The target was a bacterial four helix bundle protein.

Target sequence: MKKASVITEKSYVFALKVVALARAIRKQGEYELASQLIRSGTSIGANVEEAQNGFSRADFIAKIGIALKEAAETRYWLRLLRDSQLSPKDNISQAILDVEELHRILASIVKTSREKPPPQLSILHPQLSAKRLRS

Starting binder: DQKIKNEIIATMIERALDGQDNGDEPQDVIDKFVEEVKEEGLEEYFTEEEVRELMSQFWEALQ

A model of the two together, with the target as the first chain:
């Protein structure tokens, strides 16, 4: 891997924050919300990492896009925890700012990675659909 | 087959971006893509319900 990308490093640091927040939330007895936060919050970095290892532009866009939707979901869980007063007094507000930053970076990456012209689903047919139709 | 699934996901994202650039309504963009998936015989990879859910999530995240 060339020098670690900013998004790779930031999403990993964020995942560590999510784990720490989830542990605090579990101690409050909120197991389901903590589970949701961990799942979505650590998925951001996992998908960013997989995007770095992808072989194709489509693999990269797909993984970064998934990371982006996980960032949006993580923001939802963090806001829910903050607004429902179910979390301890900790860095929830900072985590929201951090995931909003990740969201902006991920959205920018997706938008700058667009193929021009966009890929068509019909590109997938010559290999798969044609084989089904002929066989 | 994860490679084909990734191609479909990337296309969902690009259709959403194109729709937003054009000022299209999200439901119209999603309906059109659902029909494209059906016409291309790709429902074995994503059901209509999965396509609608994912595209809605991508649309919201990309705003």
């Amino acid at each position: 891997m060339k020098k670690a990308s900013v998004i790779t490093e930031k999403s990993y640091v964020f995942a560590l924050k999510v784990v720490a927040l989830a542990r605090a939330i579990r101690k409050q007895g909120e197991y389901e919300l903590a589970s949701q936060l961990i799942r979505s919050g650590t998925s951001i970095g996992a998908n960013v990492e997989e995007a770095q290892n992808g072989f194709s532009r489509a693999d990269f866009i797909a993984k970064i896009g998934i990371a982006l939707k996980e960032a949006a979901e993580t923001r939802y869980w963090l806001r829910l925890l903050r607004d429902s007063q179910l979390s301890p007094k900790d860095n929830i507000s900072q985590a929201i700012l951090d995931v909003e930053e990740l969201h902006r970076i991920l959205a920018s990456i997706v938008k700058t990675s667009r193929e021009k012209p966009p890929p068509q689903l019909s590109i997938l047919h010559p290999q798969l659909s044609a084989k089904r139709l002929r066989s | 087959d994860q490679k084909i699934k990734n191609e479909i996901i990337a296309t969902m994202i690009e259709r959403a971006l194109d729709g937003q650039d054009n000022g299209d309504e999200p439901q119209d963009v999603i309906d059109k893509f659902v029909e494209e998936v059906k016409e291309e015989g790709l429902e074995e990879y994503f059901t209509e319900e999965e396509v609608r859910e994912l595209m809605s999530q991508f649309w919201e995240a990309l705003q």

Every structure and every effect on binding described here came from computation, and none was measured in an experiment.

## Trial 1: V37Y and Q57R

V37Y with Q57R left predicted binding about level with the template (the running best, here the starting binder) and was not kept. In helix 2, the binder's Val37 had grazed target Leu121, and in helix 3 its Gln57 had rested against target Lys69. Neither replacement held a steady contact, but the binder also docked differently, which obscured their local effects.

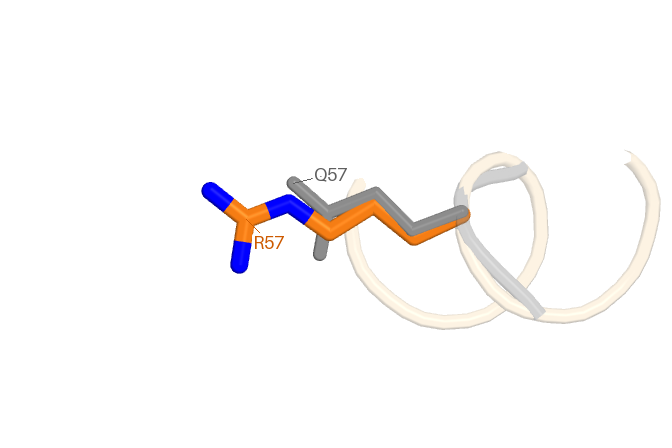
Q57R with the old binder overlaid on the new pose, the old side chain gray and the new orange; target residues, blue in close-ups, are too distant to appear. In every panel, a dashed line is a polar contact in that particular model; some don't hold up in repeat predictions, and the text doesn't count them.

## Trial 2: N6K

N6K also made little difference to predicted binding, and the template stood. Asn6, in binder helix 1, had hydrogen-bonded to target Asp59 and packed against Ala62. Lysine might have paired with that aspartate, but the pose changed and it hydrogen-bonded to target Asn47 instead.

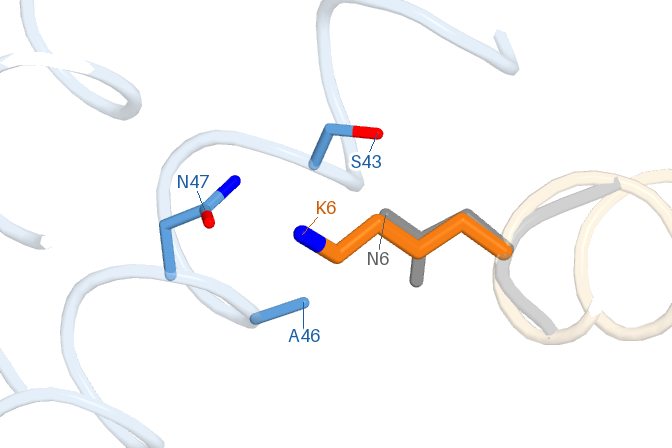
N6K with the old binder overlaid on the new pose, near target Ser43, Ala46 and Asn47.

## Trial 3: N6Q and Y45F

Predicted binding weakened with N6Q and Y45F, and the pair was dropped. The variant could not be placed reliably on the target. Since the binder's loop residue Tyr45 had made no lasting contact, disturbance of the Asn6 hydrogen bond was the likelier cause, though this trial could not separate them.

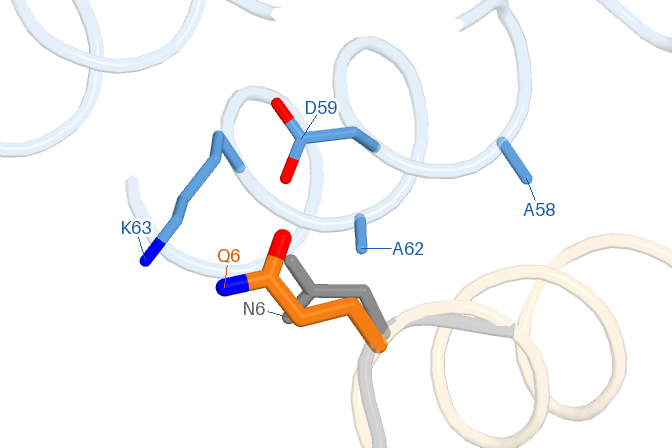
N6Q beside target Ala58, Asp59, Ala62 and Lys63.

## Trial 4: Y45E

Y45E was essentially neutral for predicted binding and was not adopted. Neither the aromatic ring nor the carboxylate engaged the target consistently, suggesting that this loop position lay outside the working interface.

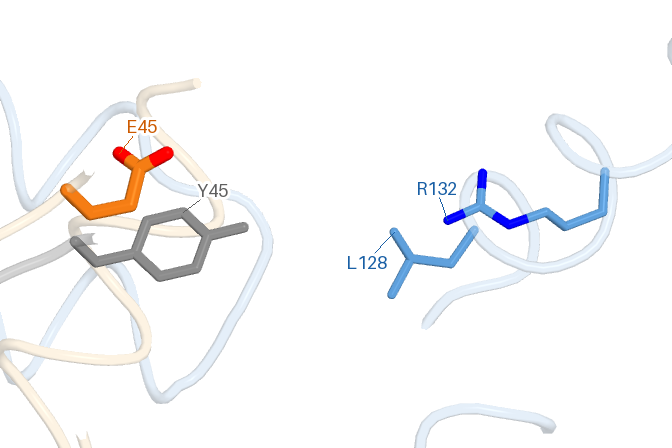
Y45E with target Leu128 and Arg132.

## Trial 5: T11S

T11S strengthened predicted binding and entered the template. Thr11, in binder helix 1, had packed against target Leu121, whereas serine, a methyl group smaller, only brushed Leu121 and Leu124. These lighter contacts did not explain the gain.

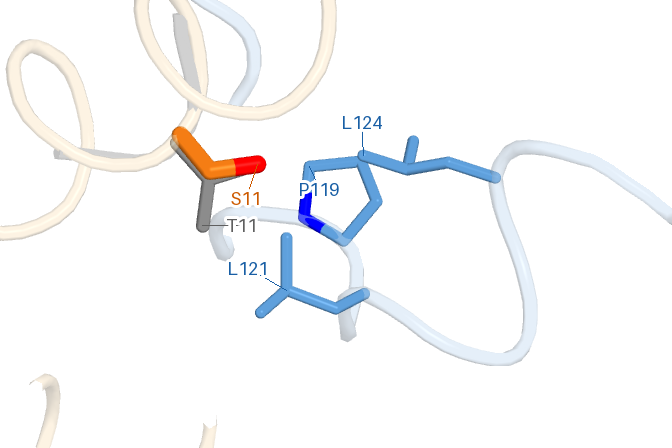
T11S near target Pro119, Leu121 and Leu124.

## Trial 6: E14R and F58R

With E14R and F58R, predicted binding was far weaker, and both were discarded. No dependable pose emerged. The binder's Glu14 had formed a salt bridge with target Arg57 and packed against Arg114 and Pro118, while its Phe58 had covered target Gly65, Ile66 and Lys69. Both new arginines would have faced positive charge, and the second also removed a ring suited to that largely nonpolar patch. Either could have done the damage.

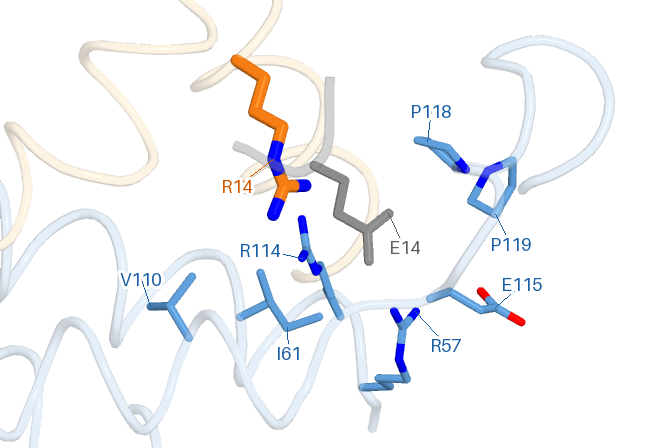
E14R overlaid on the earlier design's pose, among target residues including Arg57, Arg114 and Pro118.

## Trial 7: E14R and L42T

Pairing E14R with L42T gave weaker predicted binding, so the template was unchanged. Again the pose was uncertain. The binder's loop residue Leu42 had no stable contact in this template, so suspicion fell on placing arginine near target Arg57 and Arg114, although that mutation was not isolated.

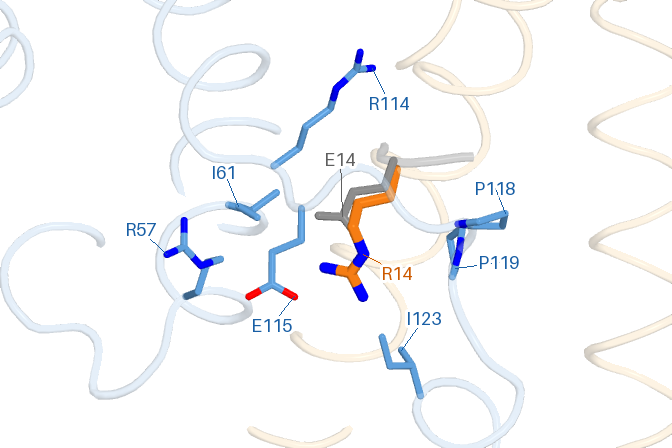
E14R with target residues including Arg57, Ile61, Arg114 and Pro118.

## Trial 8: N6M

N6M weakened predicted binding and was set aside. Methionine lay against target Ala62 and Lys63 but could not replace asparagine's hydrogen bond to Asp59. Farther along the helix, the binder's Glu14 lost its contact with target Pro118. Nonpolar packing apparently did not compensate for these losses.

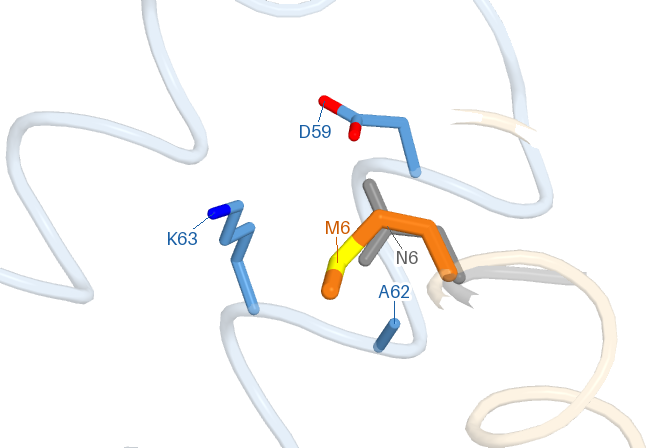
N6M beside target Asp59, Ala62 and Lys63.

## Trial 9: L62M

Predicted binding fell sharply with L62M, which was rejected. Leu62, at the end of binder helix 3, had packed against target Leu68, and the variant had no trustworthy pose. Methionine is also hydrophobic, so leucine's branched, less flexible shape may have been what mattered.

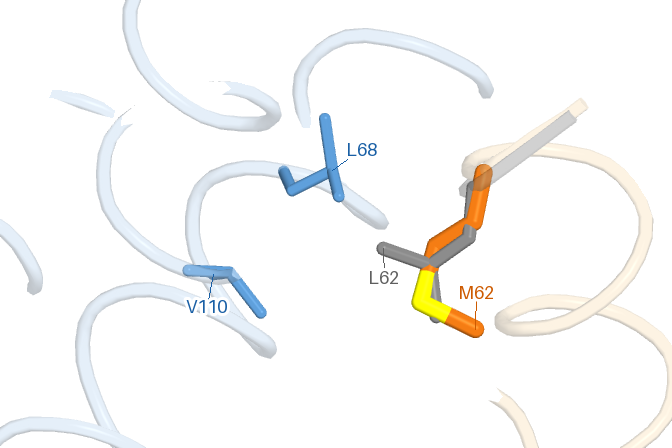
L62M overlaid on the earlier design's pose, with target Leu68 and Val110.

## Trial 10: I13D

I13D made predicted binding much weaker and was not retained. The binder's Ile13, in helix 1, had sat against target Ile61 and Gly65, and with aspartate the docking became uncertain. Burying a carboxylate on such a nonpolar surface would strip away its water without offering it a partner, a plausible reason for the loss.

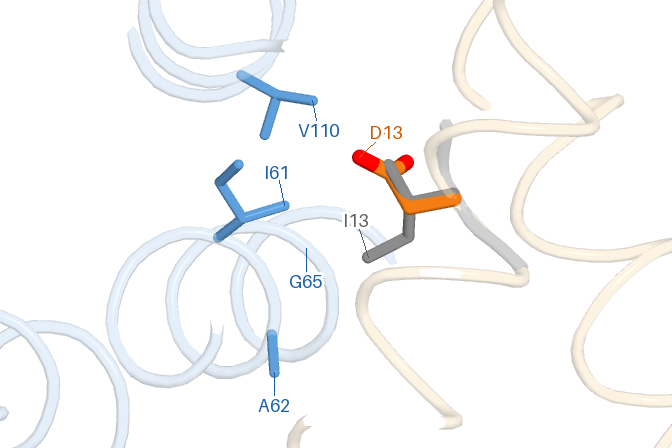
I13D overlaid on the earlier design's pose, with target Ile61, Ala62, Gly65 and Val110.

## Trial 11: V37R and E40S

V37R and E40S together produced far weaker predicted binding and were dropped. The variant lacked a reliable pose, yet neither helix 2 residue had touched the target steadily in the template. Lost contacts therefore offered no explanation, though an effect on the binder's own fold was possible.

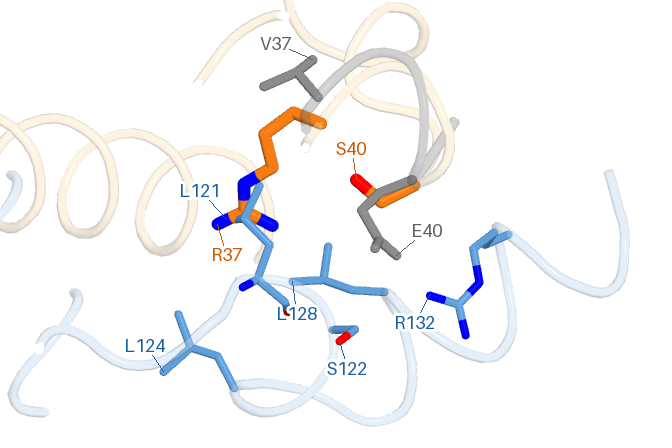
E40S and V37R overlaid on the earlier design's pose, with target residues including Leu121, Ser122 and Leu124.

## Trial 12: D1Q

Predicted binding was weaker with D1Q, and the template stayed. The binder's N-terminal aspartate had made no persistent target contact, so the interface did not reveal why the variant could not be docked with confidence.

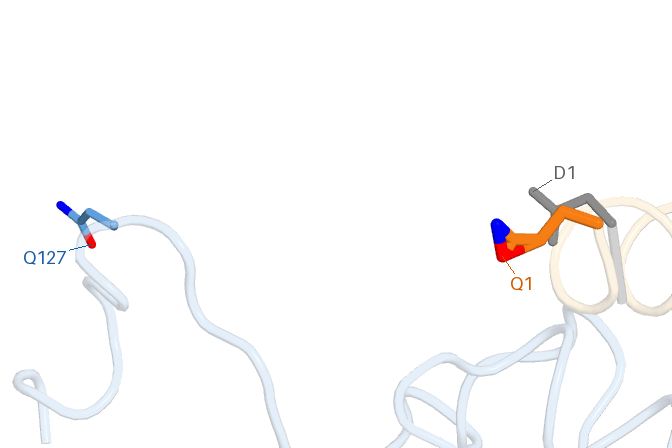
D1Q with target Gln127.

## Trial 13: Q57E

Q57E gave stronger predicted binding and was carried forward. Like the binder's glutamine before it, glutamate packed against target Lys69, but it also formed a salt bridge with that lysine. The two side chains are nearly identical in shape, so the complementary charge probably supplied the gain.

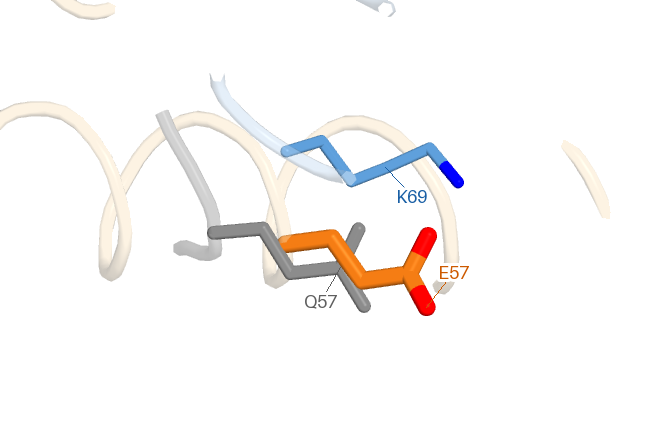
Q57E beside target Lys69.

## Trial 14: E14S and D21E

Predicted binding grew stronger with E14S and D21E, and both joined the template. The binder's position 14 gave up its salt bridge to target Arg57, with serine packing against Pro118 instead. Farther along helix 1, Asp21 had paired with target Arg114, and the longer glutamate reached both Arg114 and Lys116. Either change, or both, could have been responsible.

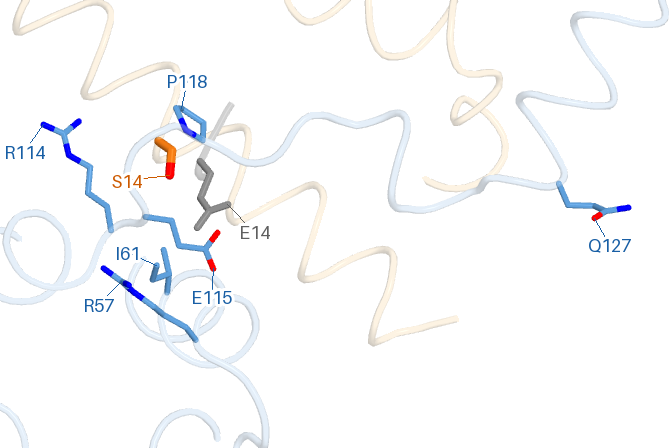
E14S among target residues including Arg57, Arg114, Glu115 and Pro118.

## Trial 15: S11I and A16L

S11I with A16L strengthened predicted binding again, and this variant became the template. The binder's Ser11 had only skimmed target Pro119 and Leu121, while isoleucine packed against both, as suits a hydrophobic side chain. Its Ser14 also gained a backbone hydrogen bond to target Arg114. Position 16 made no steady contact before or after, but an indirect contribution from leucine could not be excluded.

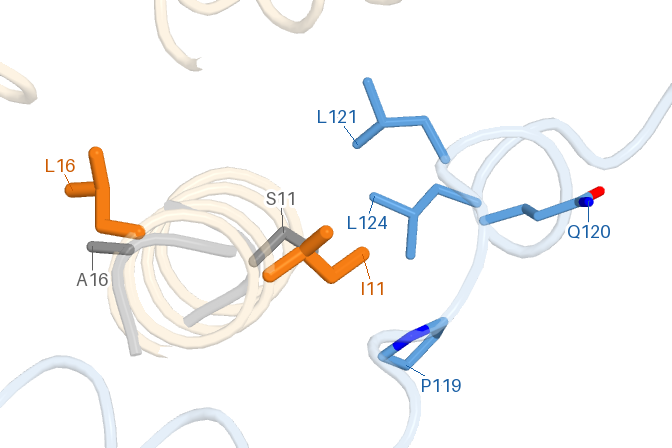
S11I and A16L with target Pro119, Gln120, Leu121 and Leu124.

## Trial 16: I8V and L42F

I8V and L42F left predicted binding much as it was, and neither was kept. The binder's Ile8 had lightly touched target Leu121 and Leu124, whereas valine packed against Leu121, as its Val37 now did too. Leu42 had by now been contacting Leu121, and phenylalanine extended that to target Leu124, His125 and Leu128. The broader contact brought no evident benefit.

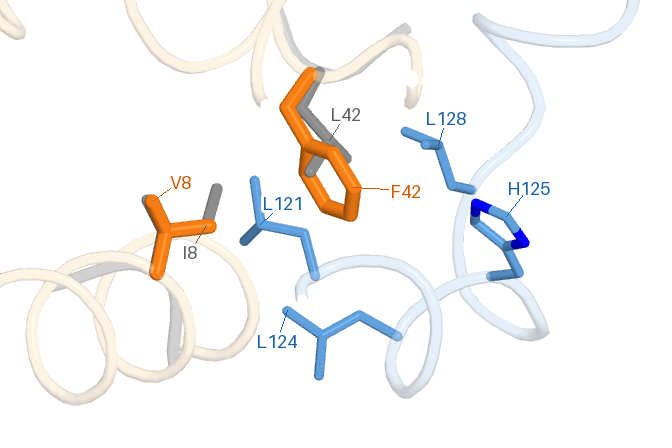
L42F and I8V with target Leu121, Leu124, His125 and Leu128.

## Trial 17: S14E

Restoring glutamate with S14E weakened predicted binding, so serine stayed. Glutamate regained the salt bridge to target Arg57, added packing on Pro119, and kept serine's contacts with Arg114, Pro118 and the Glu115 backbone. However, the backbone hydrogen bond to Arg114 disappeared, as did the salt bridge from the binder's Asp18 to that arginine. The smaller serine seemed to allow a better fit against this target loop.

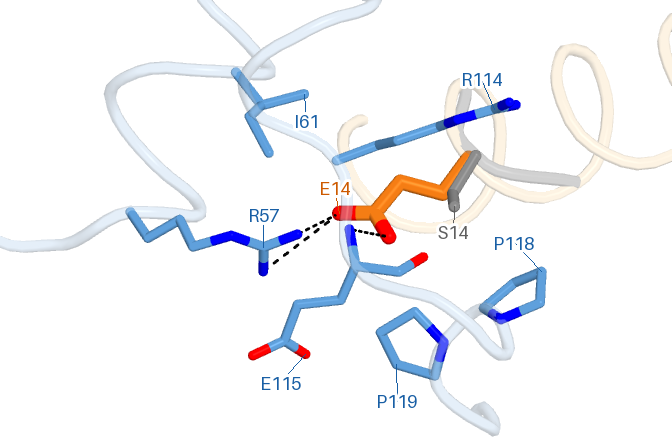
S14E among target residues including Arg57, Arg114, Glu115, Pro118 and Pro119.

## Trial 18: L42E

L42E led to weaker predicted binding and was discarded. The binder's leucine had packed against target Leu121, while glutamate instead lay against His125 and hydrogen-bonded to it. The polar contact was apparently a poor exchange for the hydrophobic one.

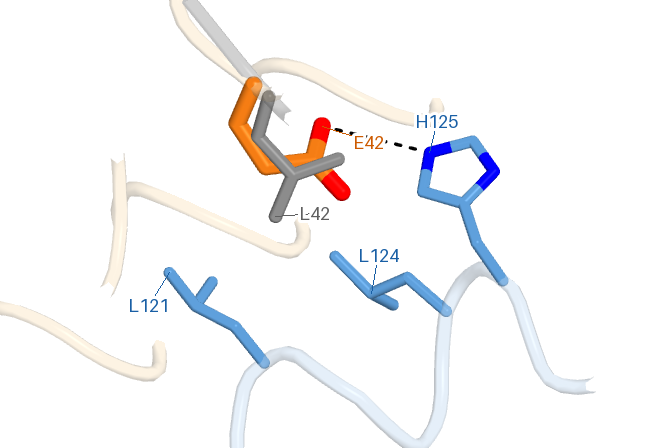
L42E near target Leu121, Leu124 and His125.

## Trial 19: N6Q

On its own, N6Q made predicted binding far weaker and was rejected. Glutamine still touched target Ala62 but lost the hydrogen bond to Asp59. Both side chains end in an amide, so the extra methylene probably put that group out of register, in keeping with trial 3.

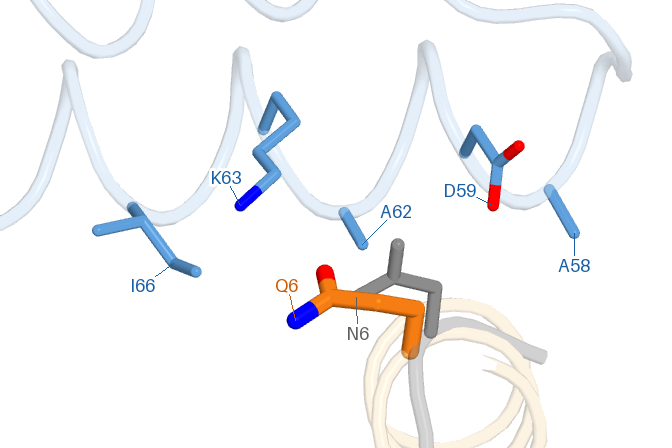
N6Q with target Ala58, Asp59, Ala62, Lys63 and Ile66.

## The final design

The best design was the template from trial 15, carrying T11I, E14S, A16L, D21E and Q57E relative to the start. Its predicted binding was far stronger than the starting binder's, and its interface was modelled with confidence.

Final sequence: DQKIKNEIIAIMISRLLDGQENGDEPQDVIDKFVEEVKEEGLEEYFTEEEVRELMSEFWEALQ

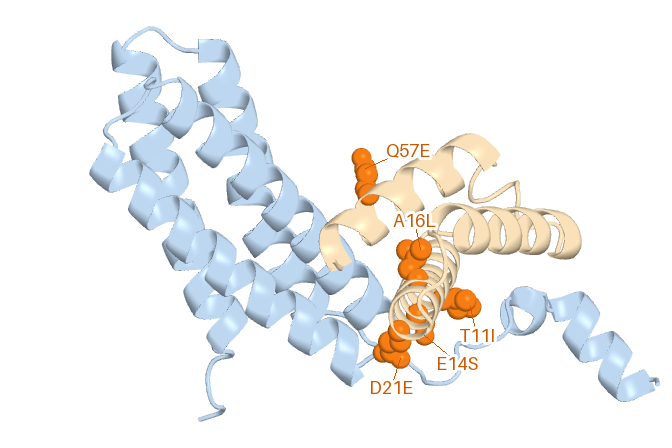
The final complex, with the target pale blue, the binder pale orange and side chains that differ from the start as orange spheres.

## What the target wanted

The predictions favored hydrophobic side chains against the target's helical face: binder Ile13 on Ile61, Phe58 over Gly65 and Ile66, and Leu62 on Leu68. Binder Ile11 and Leu42 covered target Leu121, although serine's advantage over threonine at position 11 showed that size alone was no guide.

Around this packing, the predictions favored acidic binder residues facing the target's basic ones, with Glu57 at Lys69, Asp18 at Arg114, and Glu21 at Arg114 and Lys116. Position 14 was the exception, where a small serine against the target loop was preferred to glutamate. Position 6 did best with asparagine hydrogen-bonded to target Asp59, matched only by lysine in a different pose.

The changes to avoid, on these predictions, were a carboxylate at binder position 13 or 42, glutamine or methionine at 6, methionine at 62, and probably arginine at 14 or 58. Even conservative substitutions could be costly, and extra contacts did not guarantee stronger predicted binding.